A nanobody against a helix-turn-helix transcriptional regulator

The surface that the nanobody covered on this helix-turn-helix transcriptional regulator from Enterobacteriaceae ran across several helices and onto a short strand near the C-terminus. The helices mixed charged side chains with aromatic rings, while the strand offered backbone groups for hydrogen bonding.

Target sequence: MDSYKIAYLLSRIHEIEPLVYSLSVSTDITFTEKIKKIIESDLSRNWKLMDLRDILHMSEVSIRKKLEKENNNFNALVLDIRMHHAAKMITSTEKHINSIAYDVGYTSTSYFIRNFKSYFGITPKQFSLKVKRNN

Starting nanobody: ELQLVESGGGLVQAGGSLTVSCAASGFQGGTLSMGWSRQAPGKERELVAAIFFDDQAFYADTVKGRFTISRDNAKNTLYLQMNSLKPEDTAMYYCAKFVSPGNNAPRYWGQGTQVTVSG

Structure prediction before any mutation:
């Protein structure tokens, strides 16, 4: 396939009706989704809003307001991402629960287990025995 | 003010199919993890299925292969398609948004929808 023609077409789409293109792109990628990708790039990091301020060149207030418009907040988002990746690791690897806790940013396995149970309604061990990943 | 309303429950014969729905309002869906739990009389509430923000789904082993969780972000609606239903699937089915336990944040559940499988 001719890559020069593809690049040319993409450049013309970018210039033709940029408002319509911008609206179409914005409806596909939320601000929350941008933040999730950043957090997932270093999952065990102690993420704070000031880290996002520096990466995004936005004030912390602006970041909070954009998340609030999407009915989100920063701490809930970090927890959601950590629990999602913990669940994937439990169902797709043979790692011990303490290793999984560390990989998703916990220094206390007990605290991880408590948060996991509160989040899912069952412990990580119960999850590994009773829940299957689709794939 | 996130609100979750389940519907679609009913009486169905063993081997039959049923779809339950959860209408969500007060948030932009699609990027949040949600799920279905159920509680039968005399039993503890149990996780049935979960779907994460990247659409990865997880299922209790008792329902895997028979149930499918999905969502429609445009309608802010979560679904559970239940096939090959068994009498032991009889329960109140609850939709939930998974939330942080910090600061005793409330777990958001709807009122539930009853599924009864006669056999």
């Amino acid at each position: 396939m001719d890559s020069y023609k593809i690049a040319y077409l993409l450049s013309r789409i970018h210039e033709i009706e940029p408002l319509v293109y911008s609206l179409s792109v914005s409806t596909d990628i939320t601000f929350t989704e941008k933040i999730k990708k950043i957090i997932e790039s270093d999952l065990s990091r102690n993420w704070k809003l000031m880290d996002l301020r520096d990466i995004l060149h936005m004030s912390e207030v602006s970041i909070r307001k954009k998340l609030e418009k999407e009915n989100n907040n920063f701490n809930a988002l970090v927890l959601d991402i950590r629990m999602h990746h913990a669940a994937k690791m439990i169902t797709s690897t043979e790692k011990h629960i303490n290793s999984i806790a560390y990989d998703v940013g916990y220094t206390s396995t007990s605290y991880f287990i408590r948060n996991f149970k509160s989040y899912f309604g069952i412990t990580p061990k119960q999850f590994s025995l009773k829940v299957k990943r689709n794939n | 003010e996130l609100q979750l309303v389940e519907s679609g429950g009913g009486l169905v014969q063993a081997g039959g199919s049923l779809t339950v729905s959860c209408a969500a309002s007060g948030f932009q869906g699609g990027t949040l993890s949600m799920g279905w739990s159920r509680q039968a009389p005399g039993k503890e509430r149990e996780l049935v299925a979960a779907i994460f923000f990247d659409d990865q789904a997880f299922y209790a082993d008792t329902v895997k292969g028979r149930f499918t969780i999905s969502r429609d972000n445009a309608k802010n609606t979560l679904y559970l398609q239940m096939n090959s239903l068994k009498p032991e699937d009889t329960a109140m089915y609850y939709c939930a948004k998974f939330v942080s336990p910090g600061n005793n944040a409330p777990r958001y559940w709807g009122q539930g929808t009853q599924v009864t499988v006669s056999g």

All structures were predicted, and every outcome came from comparing computed interfaces, with nothing measured. Residues were numbered sequentially along each chain, without an antibody numbering scheme.

At the start, the binder's CDR2 placed Phe52 and Phe53 against target His84 and paired its backbone with the target's C-terminal stretch. CDR1 reached target Lys36 and Asn71, and in CDR3 Phe98 lay against target Tyr119. Each trial changed the baseline, meaning the best binder up to that point.

Trial 1. The changes F53W, Q56F, A57S and Y59R, all in CDR2, were together predicted to improve binding. Trp53 met the same target residues as the smaller ring had: Lys36, Asp80, Ile81 and His84. Phe56 gave up glutamine's hydrogen bonds to target Arg133 and Asn134, and lay against Lys88 and Arg133, whose long aliphatic stems can support a ring. Ser57 and Arg59 kept the backbone pairing, and each added a hydrogen bond to target Asn134. Although binder Phe58 lost some packing, the set became the baseline.

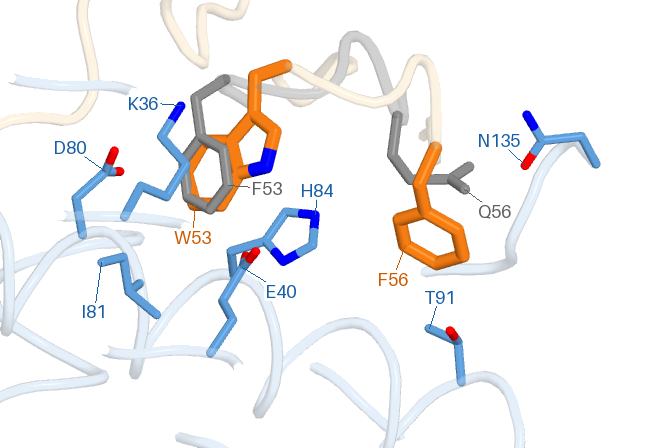
F53W and Q56F are shown near target Lys36, Asp80, His84 and Thr91, with old side chains gray, new ones orange and target residues blue. Dashes in these pictures mark polar contacts in a single prediction; the description keeps to bonds found in a majority of the models.

Trial 2. Reverting one of those changes, W53F, was predicted to impair binding severely. Tryptophan had rested on target Lys36, Asp80, Ile81 and His84, and with phenylalanine the binder could not be placed reliably. The broader indole probably covered this helical patch better, though the starting design had docked with Phe53, so the need may have depended on neighboring residues.

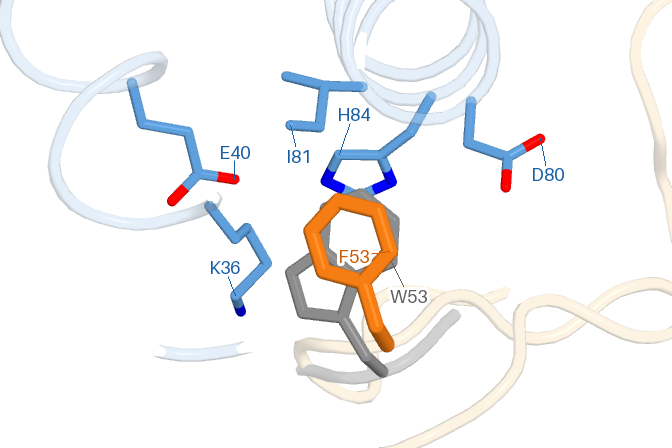
W53F is shown with target Lys36, Glu40, Asp80, Ile81 and His84.

Trial 3. A variant with S33R, W53G and P106L greatly underperformed the baseline in silico. No dependable complex emerged. Neither Ser33 in CDR1 nor Pro106 in CDR3 had held a steady contact, whereas glycine removed the whole ring of binder Trp53. That loss was a plausible cause given trial 2, but the other changes could have contributed.

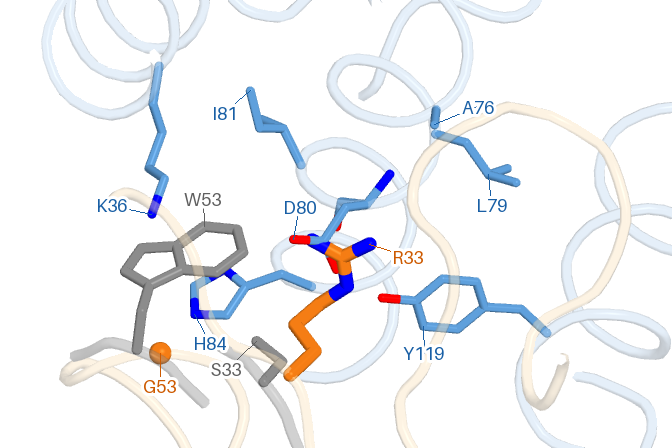
W53G and S33R are laid onto the earlier design's pose, near target Lys36, Asp80, His84 and Tyr119.

Trial 4. Together, G30S, F56L, S57T and F98Y were predicted to impair binding sharply. In the baseline, binder Gly30 had grazed target Thr30 and Glu33, Phe56 had covered target Lys88 and Arg133, Ser57 had bonded to target Asn134, and Phe98 had met target Tyr119. The substitutions were chemically modest, yet the variant had no trustworthy placement, and none could be blamed alone.

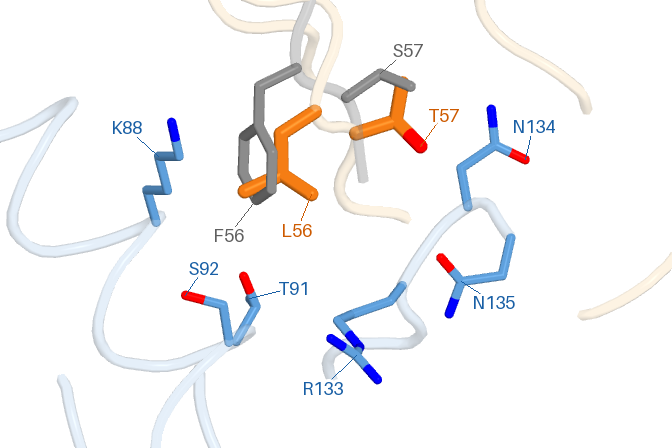
F56L and S57T are shown beside target Lys88, Thr91, Arg133 and Asn134.

Trial 5. With F98Y, N104I and R107N in CDR3, the design outperformed the baseline in silico. Tyr98 still leaned on target Tyr119, although the backbone hydrogen bond made by Phe98 disappeared. Ile104 brushed target Ser118, where asparagine had made no lasting contact, and binder position 107 remained unengaged. These contacts did not explain the gain. All three changes were carried forward, and tyrosine at 98 now looked unlikely to have caused the previous result by itself.

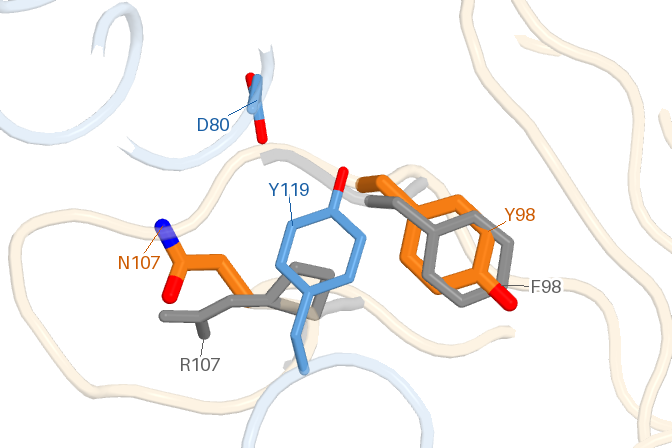
F98Y and R107N are shown with target Asp80 and Tyr119.

Trial 6. The single change F58W was predicted to impair binding greatly. Phe58 in CDR2 had sat against a hydrophobic cluster formed by target Phe120, Phe127 and Val131. With tryptophan, no reliable binding mode was found, suggesting that this cluster had little room for a larger ring.

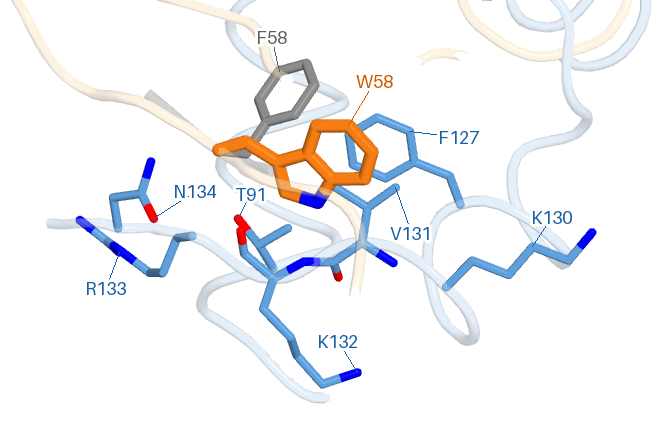
F58W is laid onto the earlier design's pose, near target Thr91, Phe127, Val131 and Arg133.

Trial 7. The pair Y98R and S100F underperformed in silico. In CDR3, Arg98 kept contact with target Tyr119 and formed a salt bridge with target Asp80. Phe100 also met Tyr119, whereas serine had only skimmed the target around Ala76 and Leu79. However, the binder shifted and lost hydrogen bonds to target Lys130, Lys132 and Asn134. The local gains apparently did not repay the disturbance along the C-terminal stretch.

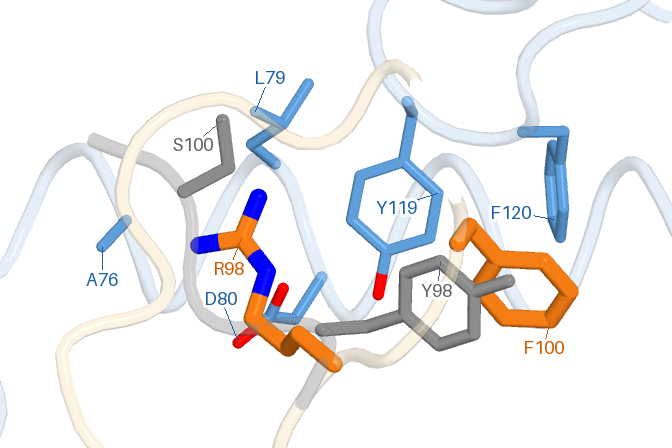
Y98R and S100F are shown among target Ala76, Leu79, Asp80, Tyr119 and Phe120.

Trial 8. On its own, Y98W underperformed by a wide margin in silico. Where tyrosine had simply rested on target Tyr119, tryptophan added hydrogen bonds to it and reached target Phe120. Elsewhere, target Ala87 exchanged contact with binder Phe56 for Phe52. The richer contacts did not account for the decline, though the bulkier ring may have been hard to accommodate.

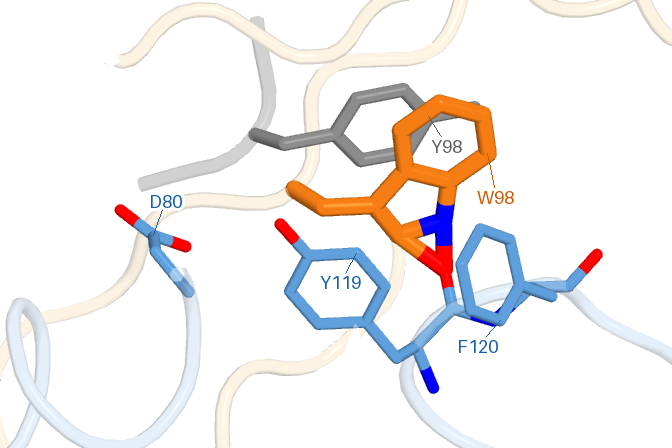
Y98W is shown with target Asp80, Tyr119 and Phe120.

Trial 9. V99G, in CDR3, was predicted to improve binding. Valine had made only glancing contact with target Asn71, Asn72 and Asp80, while glycine hydrogen-bonded to Asp80 through its backbone. Binder Gln28 and Pro101 also gained contact with target Glu70 and Asn71, respectively. Removing the branched side chain probably let the loop bend toward the carboxylate. This design became the baseline.

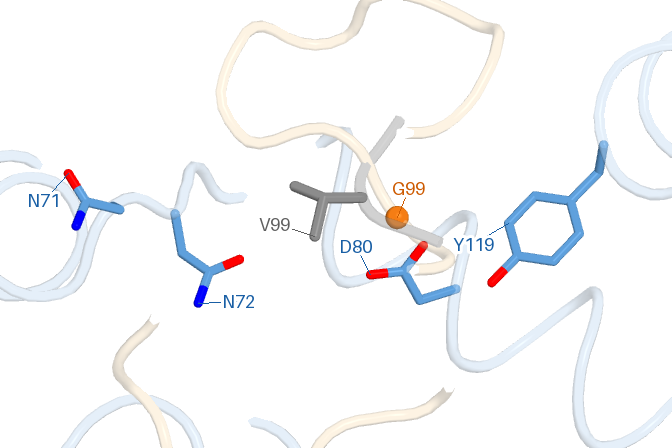
V99G is shown near target Asn71, Asn72, Asp80 and Tyr119.

Trial 10. The combination of T31V, D54Y, S100N and N107D heavily underperformed in silico. Its position on the target was uncertain. Binder Thr31 and Ser100 had been marginal, but Asp54 had made a hydrogen bond to target His84 and a salt bridge to Lys88, and binder Asn107 had by then bonded to the backbone of target Tyr119. Tyrosine could not supply that salt bridge, one possible cause among several.

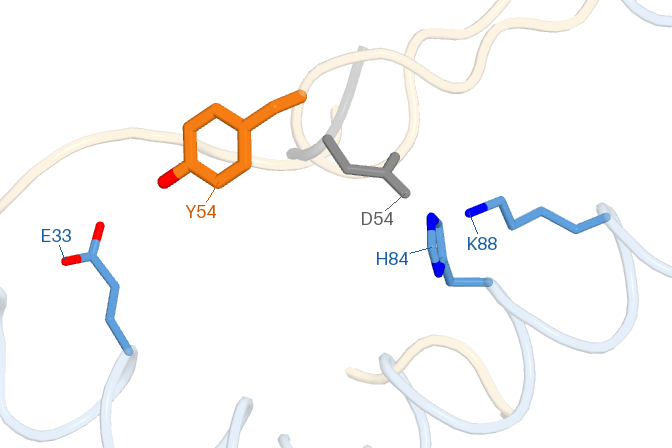
D54Y is laid onto the earlier design's pose, beside target Glu33, His84 and Lys88.

Trial 11. D55G left predicted binding essentially unchanged. Asp55 in CDR2 had lacked a steady partner, and glycine made a backbone hydrogen bond to target Asn135. Packing elsewhere was both gained and lost. A bond to the target's last residue, which was probably mobile, may have been worth little. The baseline kept Asp55.

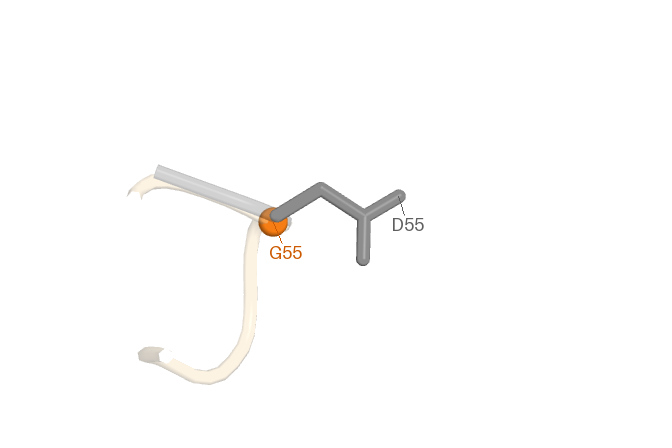
D55G is shown with no target residue close enough to be drawn.

Trial 12. In CDR1, S33N was predicted to impair binding markedly. Serine had made no consistent contact, whereas asparagine hydrogen-bonded to target Tyr119, and binder Arg59 gained packing against target Asn134. The contacts left this result unexplained, although an amide can cost more to strip of water than a new bond returns.

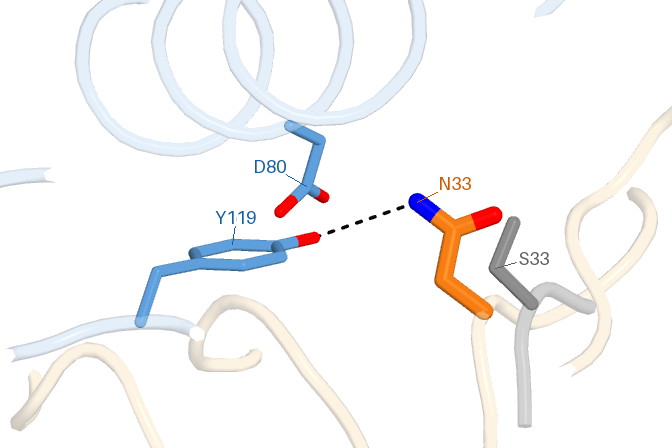
S33N is shown with target Asp80 and Tyr119.

Trial 13. The design bearing R59Y and P101R strongly underperformed in silico. Tyr59 preserved the backbone pairing with target Lys132 but moved its packing from that residue to target Asn134, and binder Ser57 lost its side-chain bond to Asn134. In CDR3, proline's contacts with target Asn71 and Asn72 gave way to a faint touch of arginine on target Ala76. Either site could have been responsible, and new contacts from binder Lys64 and Gly99 evidently did not compensate.

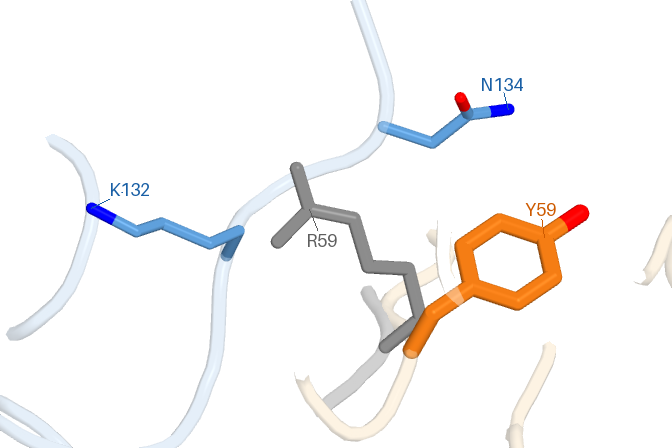
R59Y is shown beside target Lys132 and Asn134.

Trial 14. Q28H, D54K and G102N were jointly predicted to impair binding severely. No credible docked arrangement resulted. Binder Gln28 had lain against target Glu70, and Gly102 had just reached target Asn73. Lysine at binder position 54 put a positive charge where aspartate had paired with target Lys88, making repulsion a reasonable explanation, though not one tested alone.

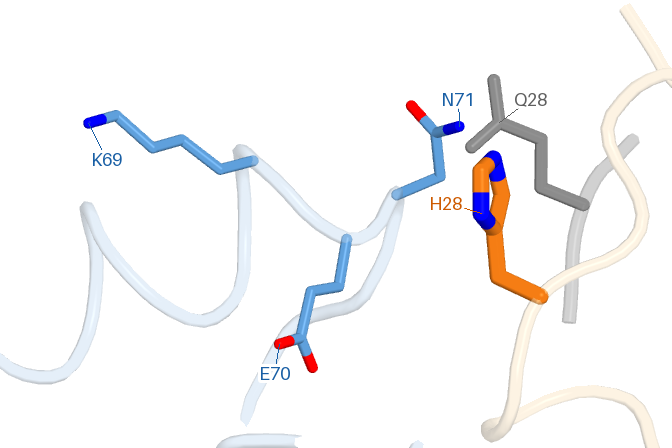
Q28H is shown near target Lys69, Glu70 and Asn71.

Trial 15. With S57K, Y98F, G99V and P106L, the binder greatly underperformed in silico. It could not be positioned with confidence. The changes put at risk the hydrogen bonds from Ser57 to target Asn134 and from Gly99 to target Asp80, along with CDR3 contacts at target Ser118 and Tyr119. Earlier binders had docked with Phe98 and Val99, so Lys57, Leu106 or the combination probably contributed.

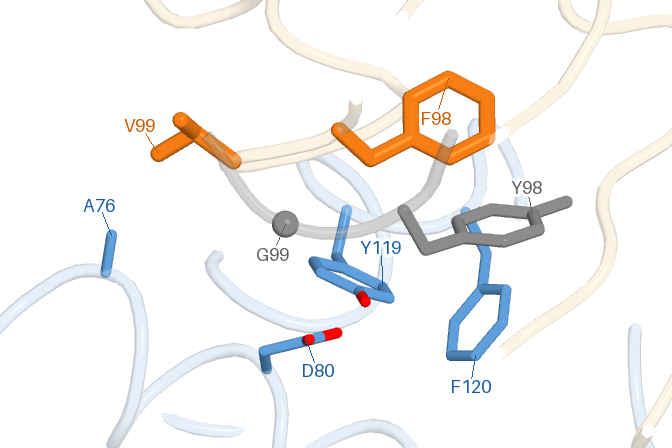
G99V and Y98F are shown with target Ala76, Asp80, Tyr119 and Phe120.

Trial 16. F58I with N103D outperformed the baseline in silico. Ile58 retained phenylalanine's contacts with target Phe127 and Val131, while trading target Phe120 for Lys132. Binder Leu47, Phe56 and Arg59 gained packing against target Val131, His84 and Asn134, respectively. The smaller side chain may have let CDR2 settle closer. Position 103 in CDR3 had no steady contact before or after, but an effect of its new charge could not be excluded. Both changes were kept.

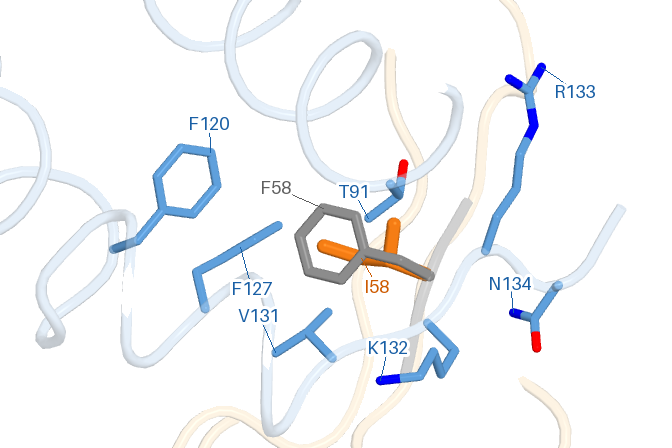
F58I is shown among target Phe120, Phe127, Val131 and Lys132.

The design from trial 16 was the best overall and far outperformed the start in silico. It carried F53W, Q56F, A57S, F58I, Y59R, F98Y, V99G, N103D, N104I and R107N.

Final nanobody: ELQLVESGGGLVQAGGSLTVSCAASGFQGGTLSMGWSRQAPGKERELVAAIFWDDFSIRADTVKGRFTISRDNAKNTLYLQMNSLKPEDTAMYYCAKYGSPGDIAPNYWGQGTQVTVSG

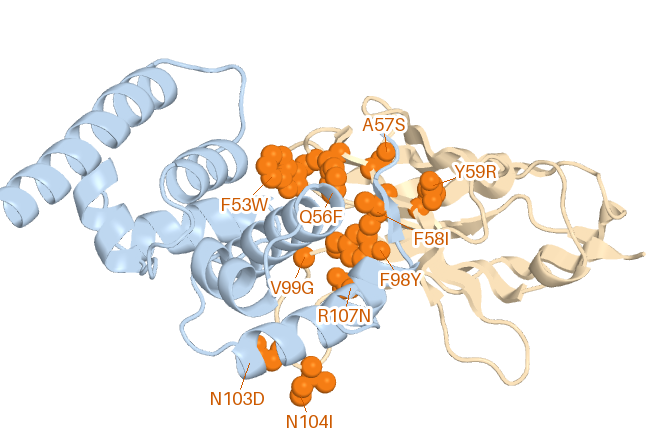
The whole final complex is shown with the target pale blue, the binder pale orange and the side chains that differ from the start as orange spheres.

The predictions favored an interface carried mainly by CDR2. On the helices, they favored tryptophan at binder position 53, against target Lys36 and His84. Grouped changes also supported an aspartate at 54 and an aromatic ring at 56, both beside target Lys88. Along the target's C-terminal stretch, the favored binder paired its backbone through Ser57, Arg59 and framework Asp61, and offered target Phe127 and Val131 a moderately sized hydrophobic residue at 58. In CDR3, the preference was for a single aromatic ring at 98, against target Tyr119, and glycine at 99, beside target Asp80.

The predictions disfavored a smaller residue at binder position 53, tryptophan at 58 or 98, and asparagine at 33. Less directly, they argued against removing the negative charge at 54, and against gaining local contacts at the expense of backbone pairing with the target's strand.